The binding site on the spore protease YyaC poses a mixed chemical problem. It combines a loop rich in phenylalanine, leucine and proline with helices whose greasy side chains lie among charged and polar ones. A binder has to cover the nonpolar surface while satisfying the polar groups around it. All outcomes here are predictions drawn from computed structures of the complex, and nothing was measured.

Target sequence: MNIGSFRLPFFEKETQNVMHQDLEASEIISNFLLTHIPIKTNIPLILVCIGTDRSTGDALGPLVGTKLEQIDIQNLQVFGTLDEPVHALNLEEKIQNIQKEYPTAFIIAVDACLGKSQNIGSITTGKGPSKPGAAMNKKLPAVGDLHIHGIVNLNGFMEFFVLQNTRLSLVMKMADVIAKSIKETDQKLSALKKANHL

Starting binder sequence: GEEEKKQLLKIRILIAYIMFRDLARNYKREAKEEGLSPEKIKEDMEELIKRHIKRFRKALKKRGLELSPKDLKDVKKELRKIFKDVMAQ

This is the structural model for those sequences.
């Protein structure tokens, strides 16, 4: 083993990108989230999973949300599932309702993206909002204090049709990694709160 | 105030411990595949701790925080414990 090339985690990077097949992908994502989430009592943590099952490429968010419903998440509240999606037609209303009920909420947005060929299958995590709906005629609000983007297909012309031709197996594998990272974040938050008597 | 800074530093130290445990698990997986000697593993542990602390201190500085010499000694001791616990699992 060449210890000089061994990967170490970064504290407080602005963004990161990792292939979903990377054995460390969920840990890299969860550590990014852990270092950026405000650790205070009374700050609600909310995950907004954006998309619909109208196309395989746009199903990433709802798949993540649906997978998280099947497990016991204690430190984050999750919005956006296959059965109750957060999508272009209700996004503005859903975000307004969240902000009204949780005015101090820290929001993490999950969304599918298109990108360069070499980045297909990668998951980007970063500071700042997700800006959904590039392929839509309607301008949509930016969502989140952090974003998780899955790059599901090639960026370019006719994005709606590209999303329809996106491989479901890829989207499912990426959703598994993102859901696992959220579960790991939840576990790390519980351990942190217990150790700090929060 | 000073109490708020002390509490924030404590939280950031705990996060660094959680992150180091993940790092140690990843090291164990790779080291097991290569059959490394106990002497090499000990050398690697000290290098990983040194590199982790360097990154951690850089991040603390951005938040206006720093480790006292006592804090630094305590953190190194805890990181060694974490690494050894992971390797023993």
């Amino acid at each position: 083993m060449n210890i000089g090339s061994f990967r170490l985690p970064f504290f407080e990077k602005e963004t990161q990108n990792v292939m979903h097949q990377d054995l460390e992908a969920s840990e890299i994502i969860s550590n990014f989230l852990l270092t950026h989430i405000p650790i205070k009592t009374n700050i609600p943590l909310i995950l907004v999973c954006i998309g619909t099952d109208r196309s395989t490429g746009d199903a990433l968010g709802p798949l993540v949300g649906t997978k998280l419903e099947q497990i016991d998440i204690q430190n984050l509240q999750v919005f956006g599932t296959l059965d109750e999606p957060v999508h272009a037609l209700n996004l503005e209303e859903k975000i307004q309702n969240i902000q009204k009920e949780y005015p101090t909420a820290f929001i993490i947005a999950v969304d599918a993206c298109l990108g360069k060929s070499q980045n297909i299958g990668s998951i980007t995590t970063g500071k700042g909002p997700s800006k959904p709906g590039a392929a839509m005629n309607k301008k949509l609000p930016a969502v989140g204090d952090l974003h998780i983007h899955g790059i599901v297909n090639l960026n370019g012309f006719m994005e709606f049709f590209v999303l329809q031709n996106t491989r479901l197996s890829l989207v499912m594998k990426m959703a598994d990694v993102i859901a696992k990272s959220i579960k790991e974040t939840d576990q790390k938050l519980s351990a942190l709160k217990k150790a700090n008597h929060l | 105030g000073e109490e708020e800074k002390k509490q924030l530093l404590k939280i950031r130290i705990l996060i660094a411990y959680i992150m180091f445990r993940d790092l140690a698990r990843n090291y164990k997986r790779e080291a097991k595949e290569e059959g490394l000697s106990p002497e090499k593993i000990k050398e690697d542990m000290e290098e990983l701790i040194k590199r982790h602390i360097k990154r951690f201190r850089k991040a603390l500085k951005k938040r206006g925080l720093e480790l006292s010499p006592k804090d630094l000694k305590d953190v190194k001791k805890e990181l060694r414990k974490i690494f050894k616990d992971v390797m023993a699992q």

The binder, an 89-residue miniprotein, met the target through its first two helices. Each step made substitutions in the working design, the best binder up to that point, and was compared with it.

## Step 1: L14W, E30I, K40M

On helix 1, L14 packed against target L192, A195 and N196, and E30 against target M1 and F6. K40, on helix 2, only grazed target M1. The variant ranked far worse and could not be placed reliably on the target. Tryptophan may have been too bulky for the leucine's place, though any of the substitutions could have contributed.

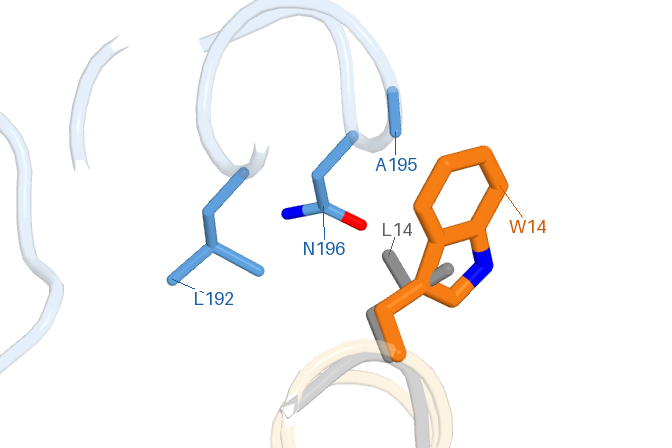
L14W laid onto the earlier design's pose near target L192, A195 and N196, with the old side chain gray, the new one orange and target residues blue. Only one of the repeated predictions is pictured each time, with dashes for its possible hydrogen bonds; the text follows the consensus of the predictions, so the two can differ.

## Step 2: D22H, L23I, D44Y

D22 formed a salt bridge with target K188 and a hydrogen bond with N31, despite lying near the like-charged E27. L23 rested on target F6, L8 and P9, and D44 on target I3. The substitutions were predicted to impair binding severely, leaving no dependable model of the complex. Histidine lacks the negative charge that paired with K188, which may have been part of the cost.

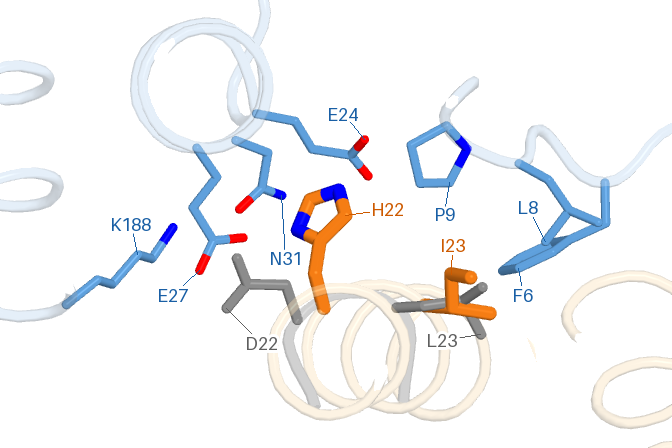
D22H and L23I with target F6, L8, P9, E24, E27, N31 and K188.

## Step 3: K10R, L48V, R51Q

K10 brushed target A195 and N196. On helix 2, L48 packed on target I3 and F6, while R51 lay against target L8 and hydrogen-bonded to the backbone of I3 and F6. The variant ranked about the same and was not kept. R10 remained peripheral, V48 held only I3, and Q51 only L8. New packing of binder N26 on target F6 and binder L36 on target M1 may have offset the losses.

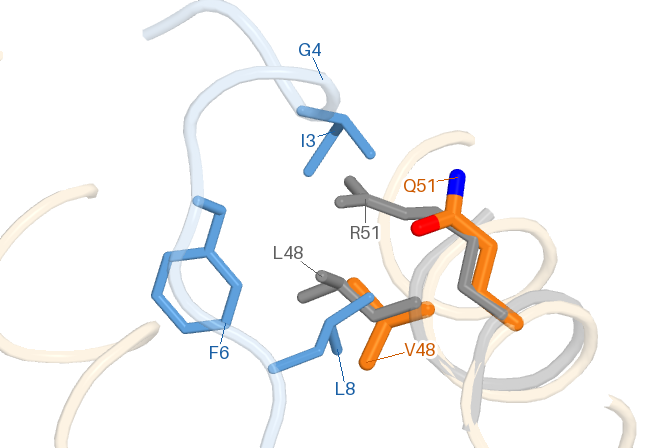
R51Q and L48V with target I3, G4, F6 and L8.

## Step 4: I18E, R51I, F56V

I18 packed against target L34 and K188, R51 bonded to the target's N-terminal backbone, and F56 touched target F11. This combination ranked far lower, with no trustworthy binding arrangement. Glutamate beside L34 would put a charge against a greasy surface, and valine offers F11 much less cover, so several explanations were plausible.

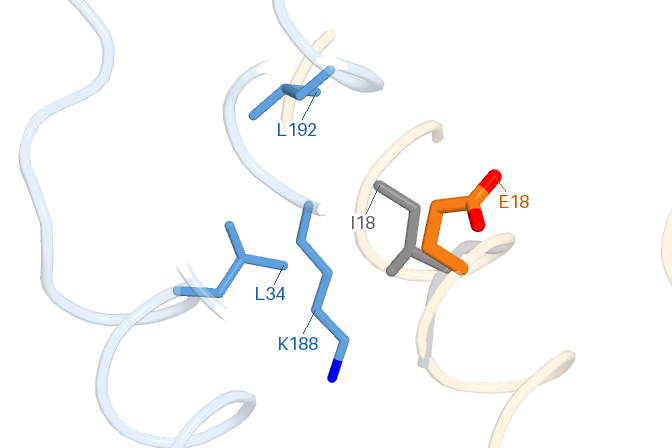
I18E laid onto the earlier design's pose near target L34, K188 and L192.

## Step 5: E34D, R51A, A59V

Binder E34 packed on target M1 and hydrogen-bonded to its backbone. R51 lay on target L8, and A59 on target F11. The changes were predicted to weaken binding greatly. D34 kept its contacts and V59 added target E12, but A51 lost the backbone bonds and scarcely reached L8, while binder E47 left target I3. Since glutamine had also lacked those bonds, lost packing at 51 or crowding at 59 seemed likelier causes.

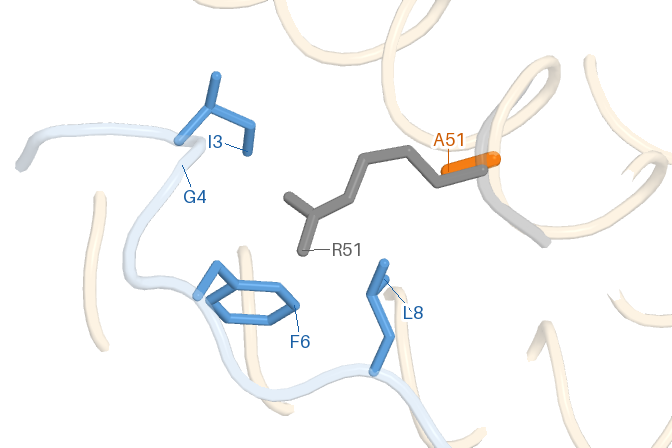
R51A with target I3, G4, F6 and L8.

## Step 6: L23I, E30V, L48Y

L23, E30 and L48 all touched target F6, and also reached target P9, M1 and I3, respectively. The variant ranked far worse, and its position on the target was uncertain. Isoleucine and valine branch close to the backbone and suit helices less well than the residues they replaced, while tyrosine needs more room than leucine. Together they may have spoiled the fit around F6.

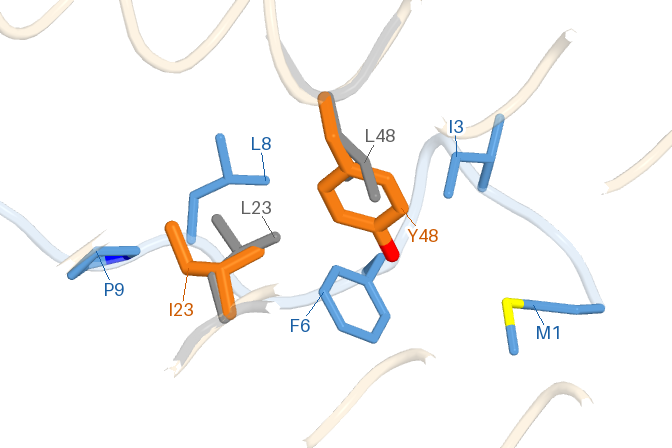
L23I and L48Y laid onto the earlier design's pose near target M1, I3, F6, L8 and P9.

## Step 7: A16G, L48A

A16 touched target F11 from helix 1, and L48 covered target I3 and F6. Binding was predicted to weaken sharply. G16 barely reached F11, A48 made no lasting contact, and binder R51 traded its backbone bond to target F6 for one to G4. Both substitutions removed nonpolar surface, and alanine may have been too short at 48, where valine had still reached I3.

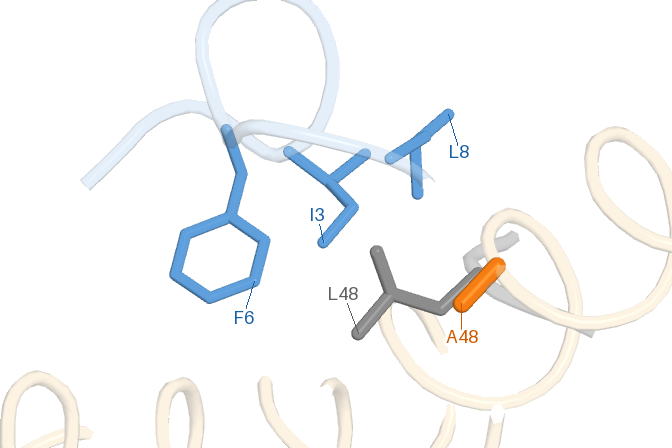
L48A with target I3, F6 and L8.

## Step 8: Q7Y, E30K, R55N

Q7 hydrogen-bonded to target N196, and E30 sat near the like-charged target E24. R55 packed on target L8, F10 and F11 and bonded to the backbone of L8 and P9. The variant ranked better and became the working design.

Y7 only skimmed target I39 and N196, and N55 retained just F11. K30 still packed on target M1 and F6 but no longer repelled E24, a plausible though unisolated source of the gain. Elsewhere, binder I11 reached target N196, binder K62 met target E12, and binder R51 added a bond to the backbone of target G4.

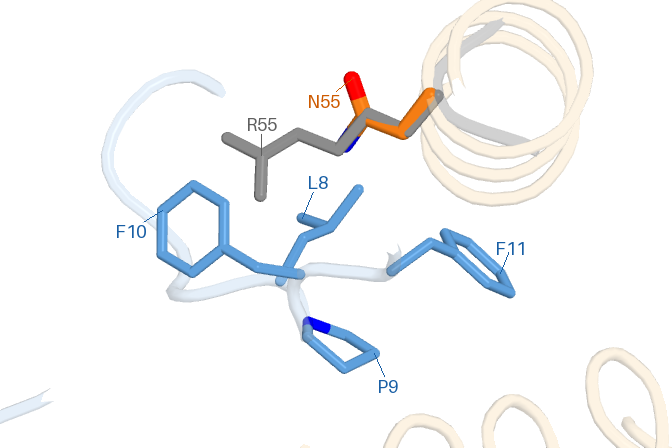
R55N with target L8, P9, F10 and F11.

## Step 9: A16G, L36M

A16 lay against target F11, and L36, in a binder loop, against target M1. The pair was predicted to impair binding. Both replacements made only faint contact with those partners. This second setback involving A16G suggested that alanine's methyl group or its helix-forming tendency was useful, though glycine was never tested alone there.

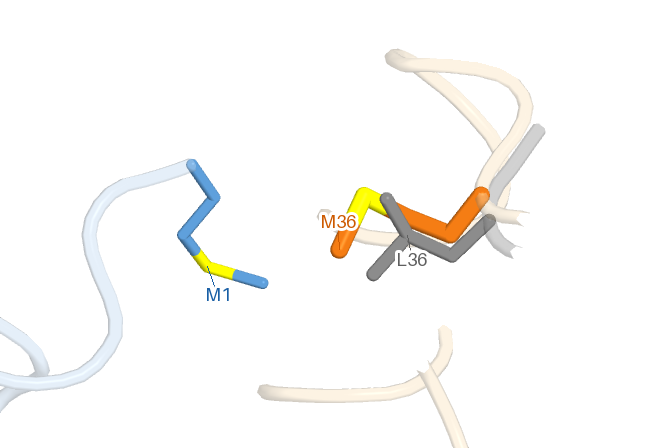
L36M with target M1.

## Step 10: R51E, K62N

R51 bonded to the backbone of target I3, G4 and F6 and packed on G4 and L8, while K62 rested on target E12. Predicted binding was essentially unchanged, and the working design stayed. E51 kept only L8, and N62 hardly touched E12. As in step 3, the arginine's hydrogen bonds appeared dispensable when a long, flexible side chain still covered L8.

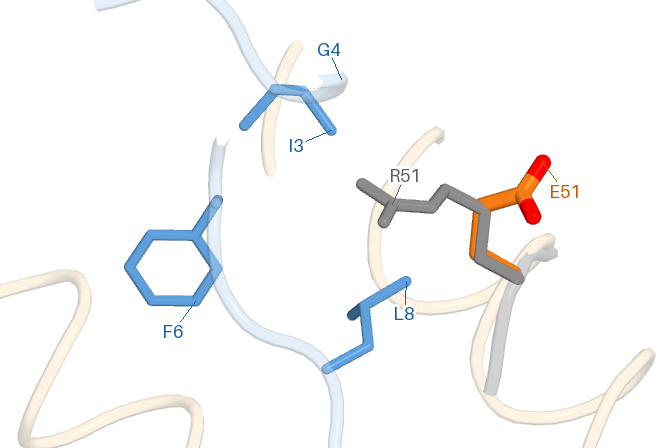
R51E with target I3, G4, F6 and L8.

## Step 11: H52Y, A59G

On helix 2, H52 touched target F11, and A59 touched target F11 and E12. The substitutions were predicted to strengthen binding, and both entered the working design.

Y52 spread across target L8, P9 and F11, whereas G59 made little contact. Binder N55 gained target F10 and a bond to the P9 backbone, and binder I18 gained target A191, although binder L23 lost P9. The larger ring probably covered the greasy loop better, and glycine may have let it settle closer; their effects could not be separated.

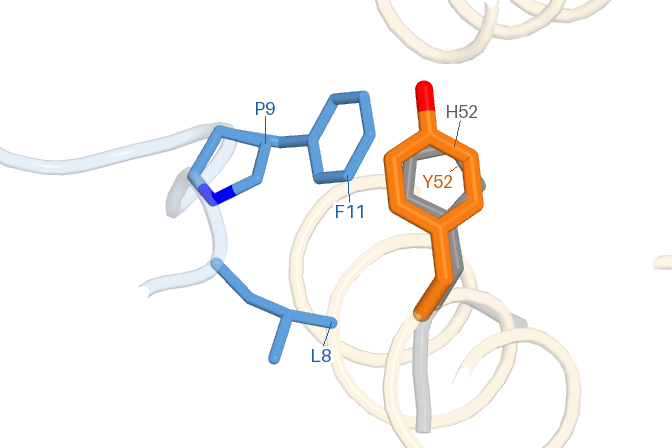
H52Y with target L8, P9 and F11.

## Step 12: A16R, E47M

A16 packed on target F11, and E47 on target I3. The variant ranked far lower. Both contacts survived, and R16 and binder R12 each gained a salt bridge with target E12. However, binder F56 lost target F11, and binder N55 lost its bond to target P9. Arginine may have crowded the loop, costing more than the salt bridges returned.

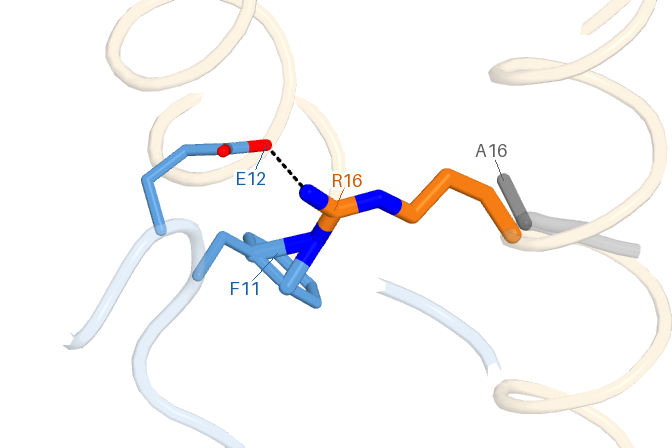
A16R with target F11 and E12.

## Step 13: I15P, M19F

I15 packed on target L34 and L192, while M19 spanned target P9, F11, N31 and T35. The pair was predicted to impair binding drastically, and no credible complex emerged. Proline lacks the backbone NH that a helix needs and probably distorted helix 1. A rigid phenylalanine may also have fitted poorly where methionine could bend.

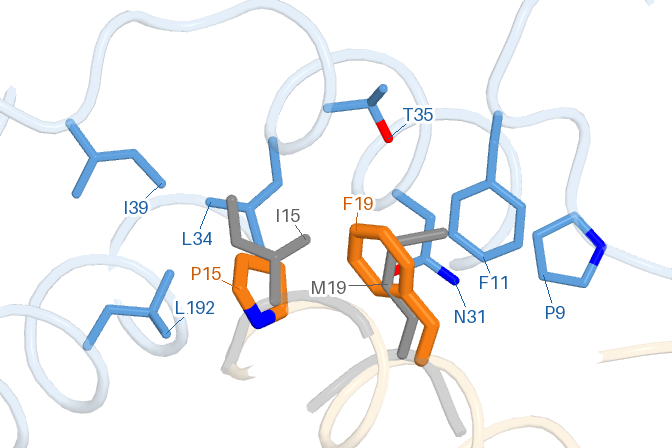
M19F and I15P with target P9, F11, N31, L34, T35, I39 and L192.

## Step 14: K10R, Y27N, G59N

K10 now hydrogen-bonded to target N196, Y27 covered target M1, I3 and F6, and G59 grazed target F11 and E12. The result ranked far worse. R10 added a bond to the backbone of target A195, but N27 barely met F6 and N59 barely met E12. Binder L23 also lost target F6 and L8, and binder I18 lost target A191. Removing the aromatic ring was the likeliest cause, although added bulk at 59 may have contributed.

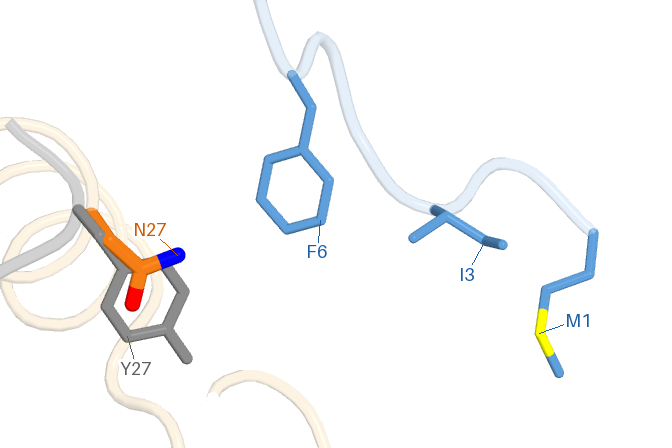
Y27N with target M1, I3 and F6.

## Step 15: A31S, E47D

A31 lightly touched target M1, and E47 packed on target I3. The ranking hardly moved, and neither substitution was kept. S31 had no persistent contact and D47 only brushed I3, suggesting that these contacts contributed little.

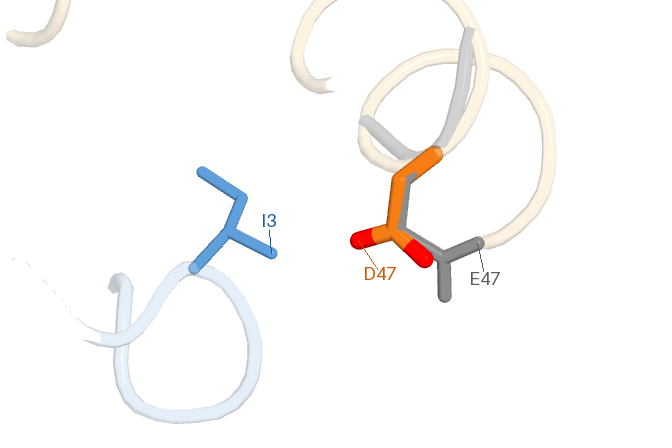
E47D with target I3.

## Step 16: I11L, D44K

I11 packed on target I39 and N196, and D44 on target I3. The changes were predicted to weaken binding. Both replacements kept their partners and binder L23 regained target P9, while binder R51 lost its backbone bonds to target G4 and F6. Those bonds had seemed dispensable earlier, so the contacts did not clearly explain the decline.

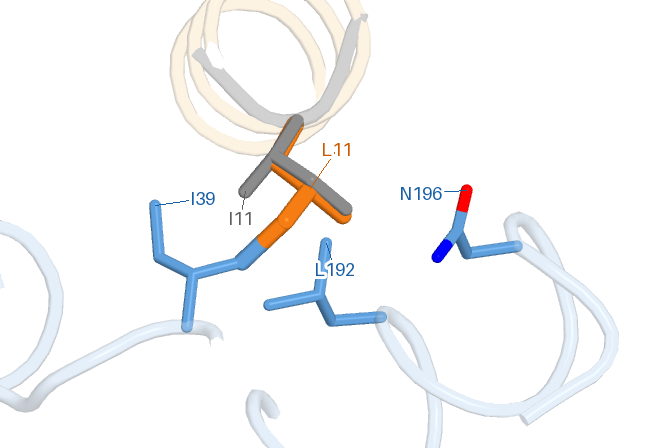
I11L with target I39, L192 and N196.

## Step 17: E34S, F56Y, R63K

E34 held target M1, and F56 packed on target F11. R63 formed a salt bridge with target E12 and bonded to the backbone of target T35. The variant ranked lower. Y56 kept F11, but S34 scarcely reached M1, K63 held E12 without T35, and binder I18 lost target A191. Lysine lacks arginine's branched set of hydrogen-bond donors, which may explain part of the loss.

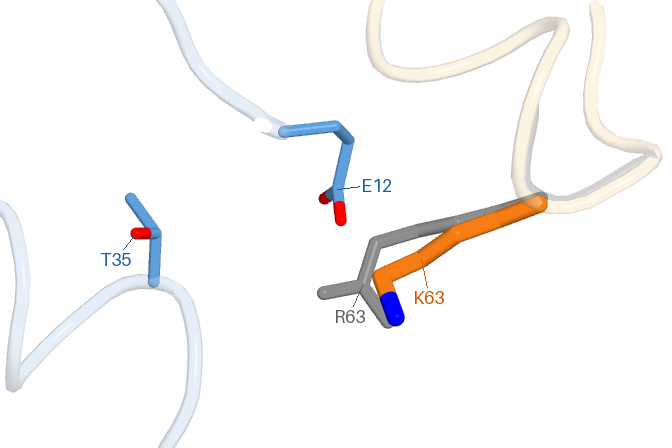
R63K with target E12 and T35.

## The final design

The best design overall came from step 11. It carried Q7Y, E30K, H52Y, R55N and A59G and ranked far better than the start. In its confidently modelled interface, Y7 hydrogen-bonded to target N196, and K30 formed a salt bridge with target E24.

Final binder sequence: GEEEKKYLLKIRILIAYIMFRDLARNYKRKAKEEGLSPEKIKEDMEELIKRYIKNFRKGLKKRGLELSPKDLKDVKKELRKIFKDVMAQ

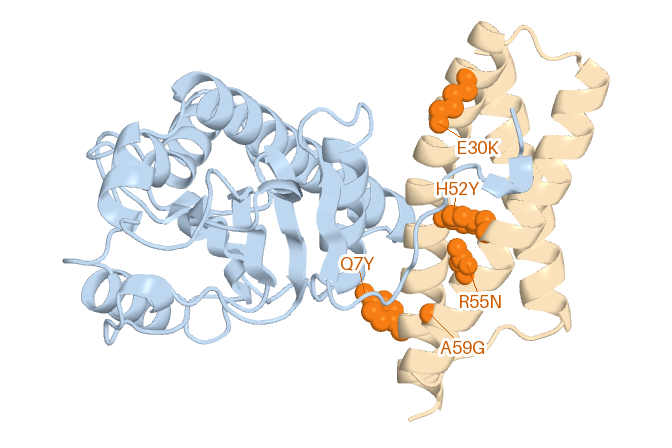
The final complex, with the target pale blue, the binder pale orange and side chains that differ from the start as orange spheres.

## What this target wants

The predictions favor nonpolar cover over the target's N-terminal stretch, though substitutions were always tested in groups. Binder L23, Y27 and L48 covered the region around target I3 and F6, while A16, M19, Y52 and F56 surrounded target F11. Aromatic rings suited positions 27 and 52, and small residues suited 16 (alanine) and 59 (glycine). Against the target's helices, the models favor aliphatic side chains at binder 11, 14, 15 and 18.

Around this core, the predictions favor complementary charges: binder D22 with target K188, binder R29 and K30 with target E24, and binder R63 with target E12. Binder E34 supplied a backbone bond to target M1, and position 51 accepted long side chains of either charge or none.

The models argue against proline in helix 1, charge at 18, extra bulk at 14, 16 or 59, and stripping away the packing at 27 or 48. New polar contacts did not rescue variants that lost nonpolar cover.